Let's begin with a phenylalanine, a flat, greasy ring on a helical surface rich in arginine and lysine. It belongs to our target, an RNA polymerase sigma factor 70 region 4 type 2 domain-containing protein from Eubacteriales.

Here is the target sequence: MDRAHWTPEDLARGYAREEGGYRCAACGRLFEEGEVYPSGGRFYTASRAVALHLEREHPDYLQTGLIDSDSKYNTLTRNQRRLYALFAQGLPDKEVAARLGVSVSTVRHQKFVFREKAKQARHYLAIYEGVFGCCSTDGAIVALCERAEEVDGQ

And here is our starting minibinder, 64 residues long: SARRRARREFIRDYLEFLVDDMGLTSEEVAVVAARVERIAEENPDMSNDELFERGMKIVDEVQQ

Co-folded model of the target and the binder:
């Protein structure tokens, strides 16, 4: 499946619903619906298993699989990627500023700019999906349902 | 005017940022808002970037 059509939530968390289960974006492993996944003395559904798998086996997914992605849709500059990578580590603003050799105010201003960009992106997505298609909070599930419903008559 | 509306929208977005990302309380935001709005009124040609910088100095004072 082309990940360019994953929801923002699926892209950020690193897995998406596919037919038959959940796909890890980092390694491509499928966690099959209906199987039980033992871990640490507990048993997990496929959706919980893939989330734990990402935390344990791909803890750097957000940085390597998204922030630093070579996708043509990744328009972040080198400086923006470095800044996001530091934020993704959860560092306080003062520590981020120290590592970049800039003022704390510069770091905070960039956080504000990123927040405003996220609002703009959400608004654009709403326009596009309102005009050309249905938006979904779980796009993989909705897309599967729509394809199944439209096989005969659309 | 469009410039005054854009300035008011910037200040609103800035104050929301203070709550959402910097965790200021309502009381702290009210203090910063009053001072930032006064600066903006006294300096109509000041850029929004400079106003942001002035606002962050006030935030530092309020949170000490």
């Amino acid at each position: 499946m082309d990940r360019a059509h994953w929801t923002p939530e699926d892209l950020a968390r690193g897995y998406a619903r596919e037919e038959g289960g959940y796909r890890c974006a980092a390694c491509g492993r499928l966690f099959e619906e209906g199987e039980v996944y033992p871990s640490g003395g507990r048993f997990y559904t496929a959706s919980r298993a893939v989330a734990l798998h990402l935390e344990r086996e791909h803890p750097d997914y957000l940085q390597t699989g998204l922030i630093d992605s070579d996708s043509k849709y990744n328009t972040l500059t080198r400086n923006q990627r470095r800044l996001y990578a530091l934020f993704a580590q959860g560092l306080p603003d003062k520590e981020v500023a120290a590592r970049l050799g800039v003022s704390v105010s510069t770091v905070r201003h960039q956080k504000f700019v990123f927040r405003e960009k996220a609002k703009q992106a959400r608004h654009y997505l709403a326009i596009y999906e309102g005009v050309f298609g249905c938006c979904s909070t779980d796009g993989a599930i909705v897309a599967l349902c729509e394809r199944a419903e439209e096989v005969d008559g659309q | 005017s469009a410039r005054r509306r854009a300035r008011r929208e910037f200040i609103r977005d800035y104050l929301e940022f203070l709550v959402d990302d910097m965790g200021l309380t309502s009381e702290e935001v009210a203090v910063v808002a009053a001072r930032v709005e006064r600066i903006a009124e006294e300096n109509p040609d000041m850029s929004n970037d400079e106003l942001f910088e002035r606002g962050m100095k006030i935030v530092d004072e309020v949170q000490q």

That ring is the target's F112, and the binder meets it with F10, D13 and F17 from helix 1 and F52 from helix 3. Around them, acidic binder residues pair with the target's R108, R115 and K119.

We compare each candidate with the best design so far, which we call the template. All structures and effects come from computation, and none has been measured in an experiment.

## Candidate 1: F17

We start in helix 1 with F17->M, which is predicted to bind worse. The template's ring rests against the target's K111, F112 and R115, whereas with methionine the binder has no reliable placement. A flexible chain probably cannot replace that broad, flat surface.

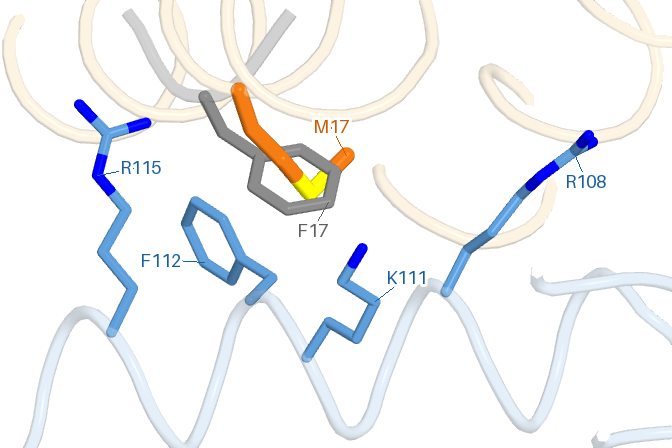
F17->M near the target's R108, K111, F112 and R115, with the old side chain gray, the new one orange and target residues blue. These views use one predicted model apiece and draw its polar contacts as dashes; the text counts only contacts that most of the models share.

## Candidate 2: D60

In helix 3, D60->E leaves predicted binding about the same. Aspartate forms a salt bridge with the target's R108, while the longer glutamate makes no lasting contact. That bridge seems dispensable, but with nothing gained we keep the template.

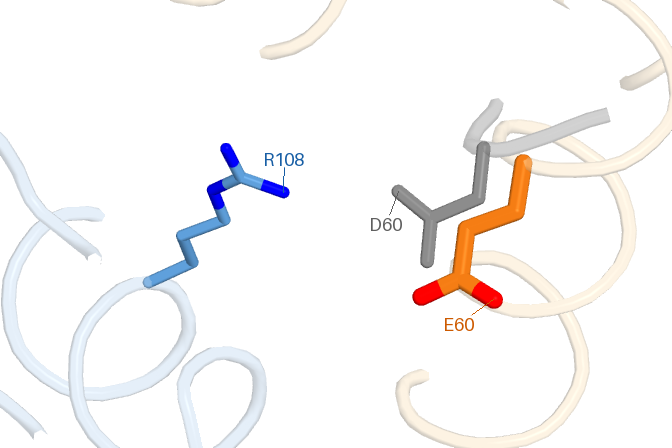
D60->E beside the target's R108.

## Candidate 3: D60

At the same position, D60->W is predicted to bind worse. The bridge to the target's R108 gives way to an uncertain complex. Since glutamate loses that bridge harmlessly, tryptophan's bulk or lack of charge is the likelier problem.

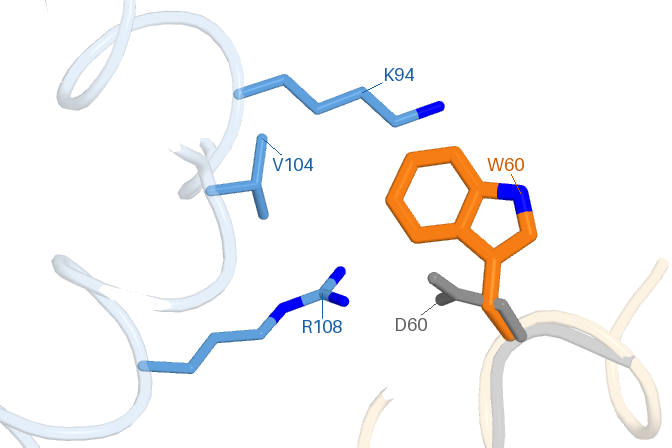
D60->W laid onto the template's pose, with the target's K94, V104 and R108.

## Candidate 4: E61

Next door, E61->A makes no real difference to predicted binding. Neither side chain keeps in contact with the target, and E61 stays.

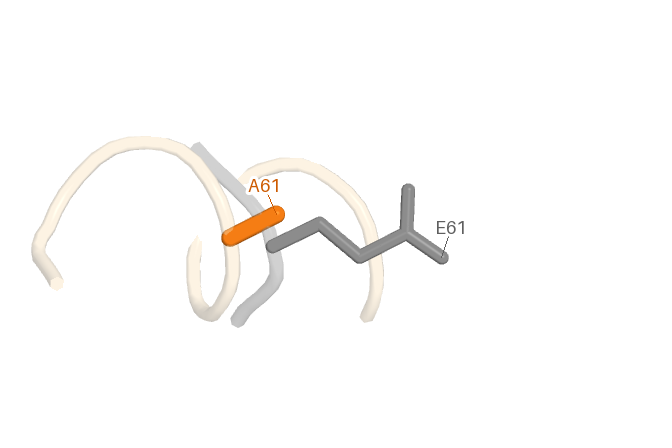
E61->A, with no target residue close enough to draw.

## Candidate 5: D13

Back in helix 1, D13->Y is predicted to bind worse. Aspartate lies against the target's F112 and E116 and bridges to K119; with tyrosine, no convincing arrangement emerges. Perhaps the large ring crowds this spot.

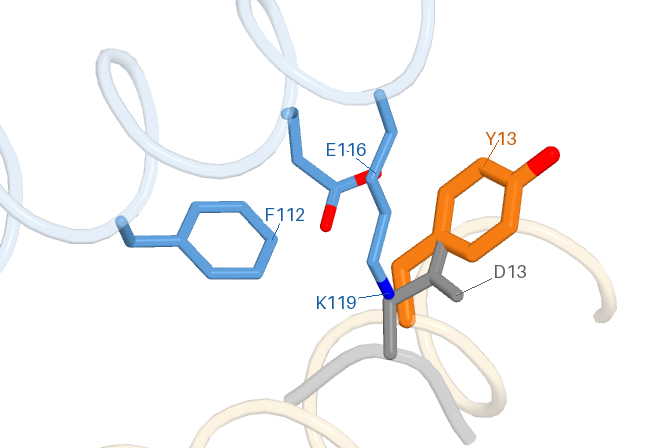
D13->Y with the target's F112, E116 and K119.

## Candidate 6: F10

With F10->I, predicted binding is worse. This helix 1 phenylalanine touches the target's F112, and the isoleucine version cannot be placed with confidence. Both residues are hydrophobic, so the ring's shape or reach probably matters.

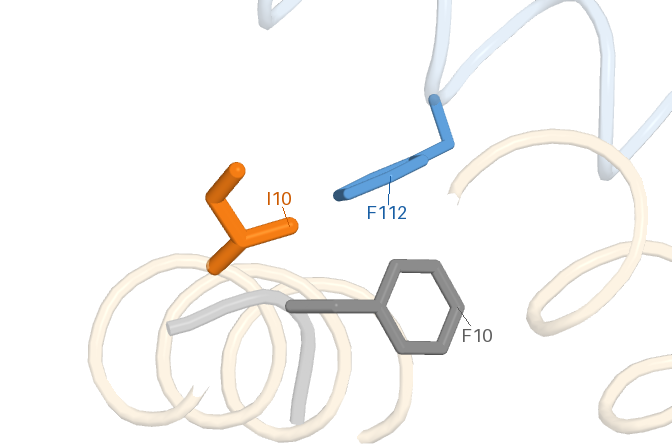
F10->I beside the target's F112.

## Candidate 7: M56

Now M56->D, in helix 3, is predicted to bind better. Methionine simply leans on the target's R108. Aspartate keeps that contact, adds a salt bridge to it, and touches and hydrogen-bonds to the target's S105. The binder's E53 loses its own hydrogen bond to S105, but pairing the arginine's charge apparently outweighs that. This becomes our template.

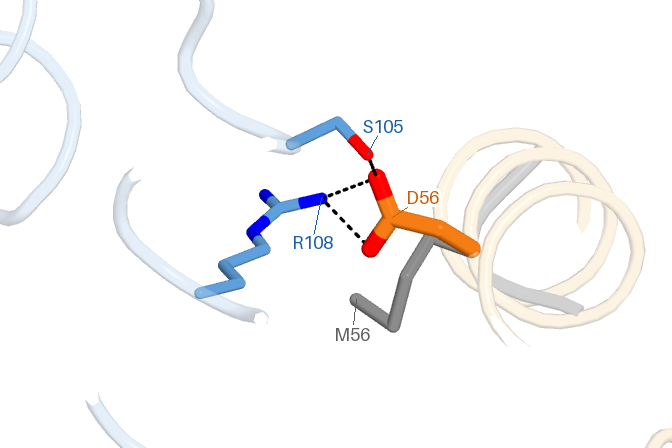
M56->D with the target's S105 and R108.

## Candidate 8: E16 and F52

Together, E16->K and F52->W are predicted to bind far worse. In the template, E16 bridges to the target's K119, and F52 nestles against its R108, H109 and F112. The candidate has no dependable fit. Lysine may repel lysine, or tryptophan may be too big; we cannot separate the two.

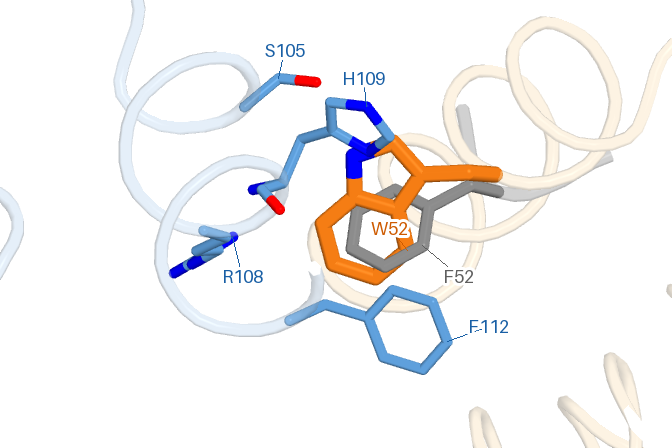
F52->W among the target's S105, R108, H109 and F112.

## Candidate 9: D56

The change D56->L gives worse predicted binding, and its placement is uncertain. Leucine can offer neither aspartate's hydrogen bond to the target's S105 nor its bridge to R108, which suggests that these polar contacts matter. We keep D56.

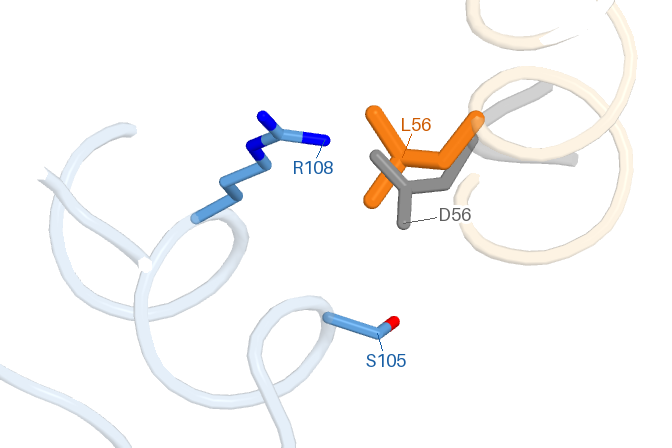
D56->L near the target's S105 and R108.

## Candidate 10: D13

With D13->S, the binder is predicted to bind better. Serine still touches the target's F112, gives up the bridge to K119, and no longer holds a negative charge against E116. Relief from that repulsion plausibly repays the lost bridge. Tyrosine is neutral too, so being small seems important. We carry S13 forward.

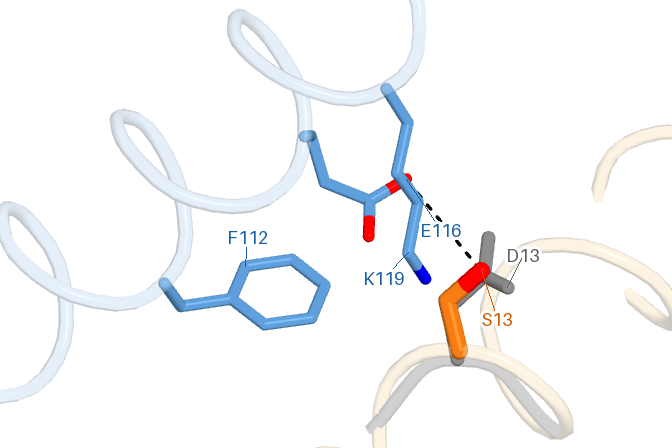
D13->S with the target's F112, E116 and K119.

## Candidate 11: T25

Out in a loop, T25->S is predicted to bind about as well as the template. Neither residue steadily engages the target, so we move on with T25.

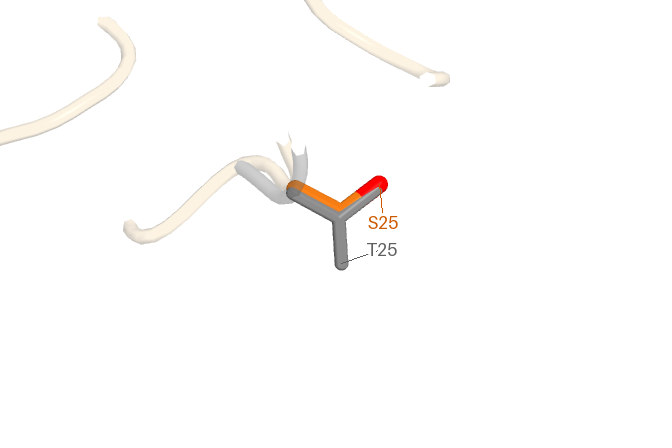
T25->S, with no target residue within drawing range.

## Candidate 12: D49

Predicted binding holds level with D49->T in helix 3. Aspartate sits against the target's H109 and hydrogen-bonds to it, while threonine only grazes it. That bond appears to add little, and the template stands.

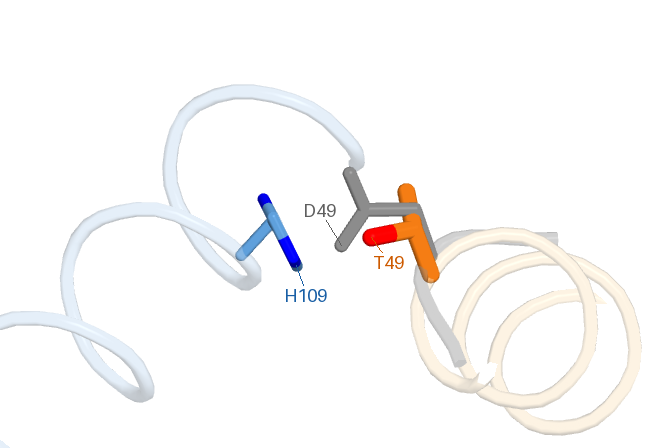
D49->T beside the target's H109.

## Candidate 13: D21 and E53

Combine D21->E with E53->F, and the design is predicted to bind far better. In helix 1, glutamate preserves aspartate's salt bridge to the target's R115. In helix 3, where E53 has no stable partner, phenylalanine now lies against the target's S105 and H109. The added packing is a tempting explanation, but the longer acid could help too, and neither change is tested alone. Both enter the template.

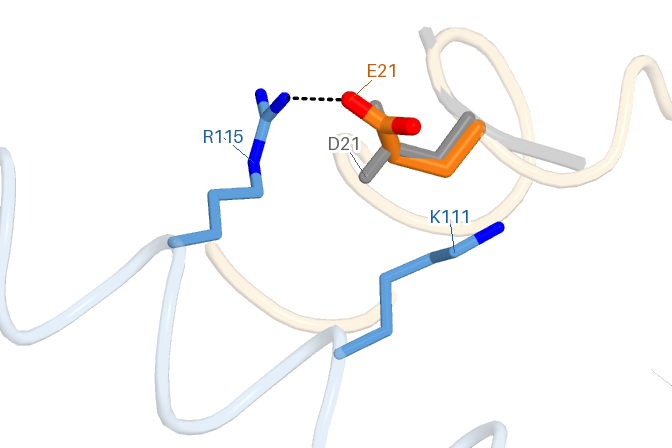
D21->E with the target's K111 and R115.

## Candidate 14: M22

In helix 1, M22->F is predicted to bind worse. Either side chain rests on the target's R108, but the binder's neighbouring E21 switches its salt bridge from the target's R115 to K111. The ring may disturb the local fit, though the contacts don't settle the cause.

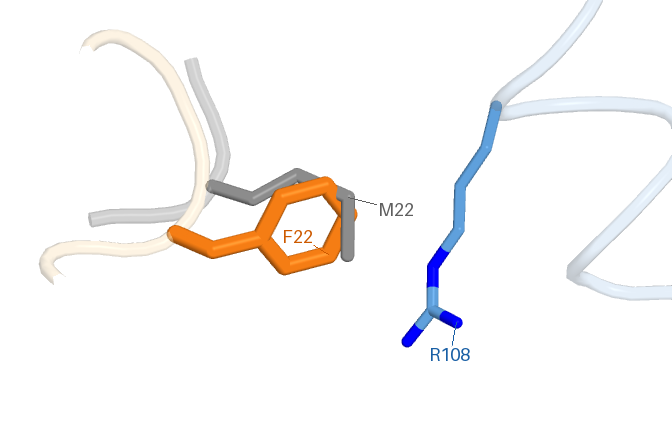
M22->F beside the target's R108.

## Candidate 15: A40

Over in helix 2, A40->S leaves predicted binding essentially unchanged. There is no persistent target contact before or after, and alanine stays.

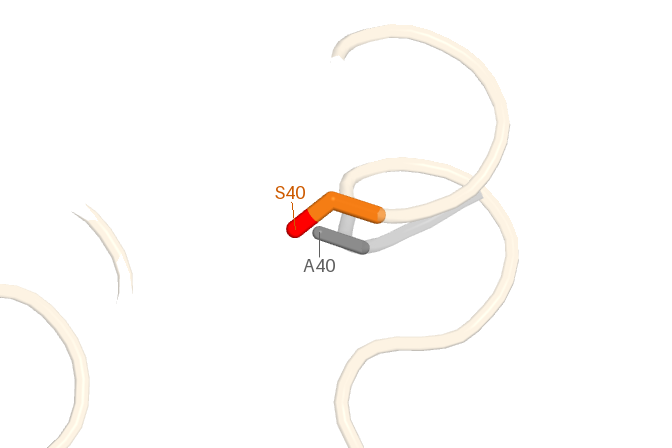
A40->S, with no target residue near enough to show.

## Candidate 16: F17 and D49

The pair F17->L and D49->P is predicted to bind far worse. Leucine still reaches the target's F112 but loses K111 and R115. Proline merely brushes the target's H109, without the hydrogen bond, and may strain helix 3. Our earlier single changes point toward the missing ring, but proline could share the blame.

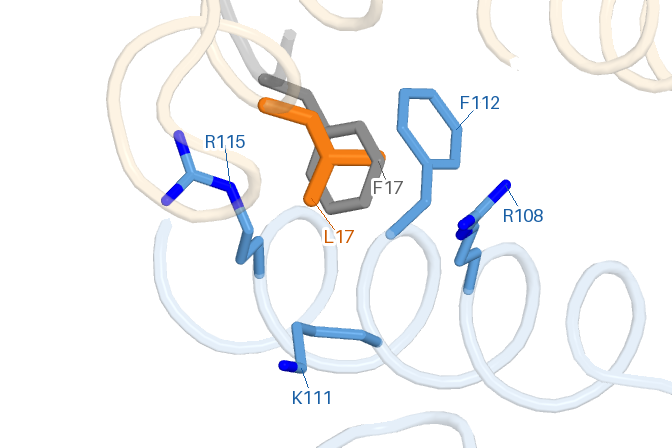
F17->L among the target's R108, K111, F112 and R115.

## Candidate 17: F52

For F52->E, predicted binding is far worse. The ring that lies against the target's R108, H109 and F112 is gone, and no trustworthy complex remains. Even beside an arginine, an acid seems a poor substitute for that packing.

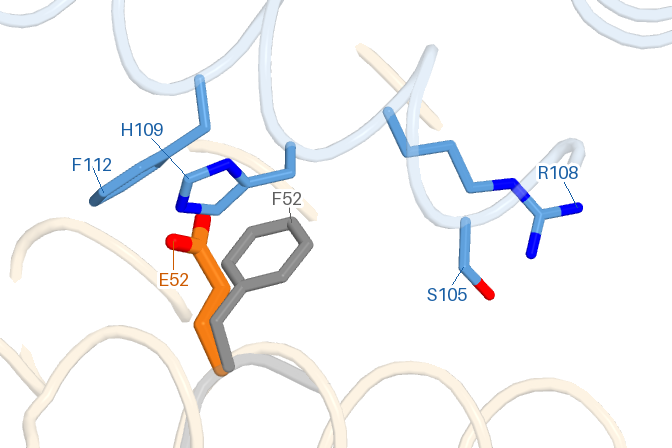
F52->E laid onto the template's pose, with the target's S105, R108, H109 and F112.

## Candidate 18: F17 and F52

Making F17->Y and F52->A together gives a design predicted to bind far worse. Both original rings touch the target's F112, and the new binder's position is unresolved. Alanine probably leaves a hollow, and tyrosine's hydroxyl may fit poorly, but we cannot apportion the loss.

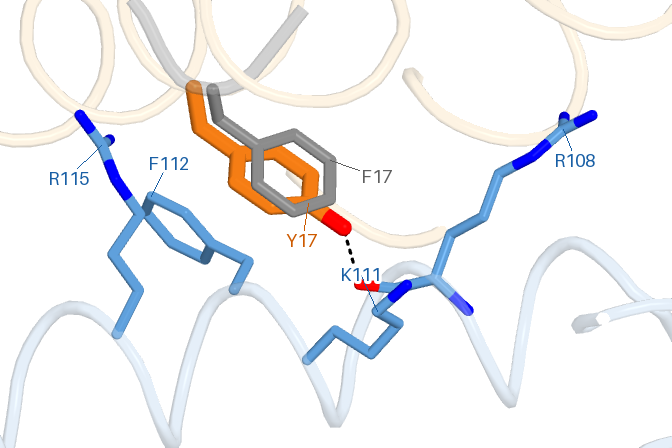
F17->Y near the target's R108, K111, F112 and R115.

## What the predictions favor

Our best design is candidate 13, which carries D13->S, D21->E, E53->F and M56->D and is predicted to bind far better than the start, with a confidently modelled interface.

Here is its sequence: SARRRARREFIRSYLEFLVDEMGLTSEEVAVVAARVERIAEENPDMSNDELFFRGDKIVDEVQQ

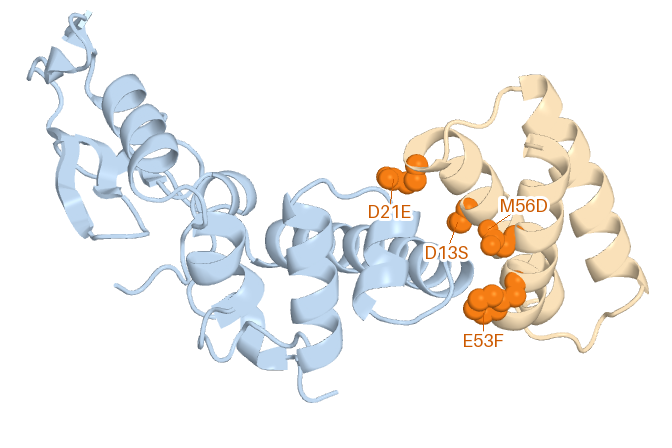
The final complex, with the target pale blue, the binder pale orange and side chains that differ from the start as orange spheres.

So what does this target want? The predictions favor phenylalanines at binder positions 10, 17 and 52, gathered around the target's F112. Around that core they favor acids facing positive charges: D56 pairs with the target's R108 while hydrogen-bonding to S105, and E16, D20 and E21 meet the target's K119 or R115. Position 13, close to the target's acidic E116, does best with a small, neutral serine. F53, against the target's S105 and H109, is favored in combination with E21.

The predictions argue against replacing the core rings, putting a hydrophobic residue at 56, or adding large aromatics at 13, 22 or 60. Modest changes at 49 and 60 make little difference, as do those at 25, 40 and 61, which have no lasting hold on the target.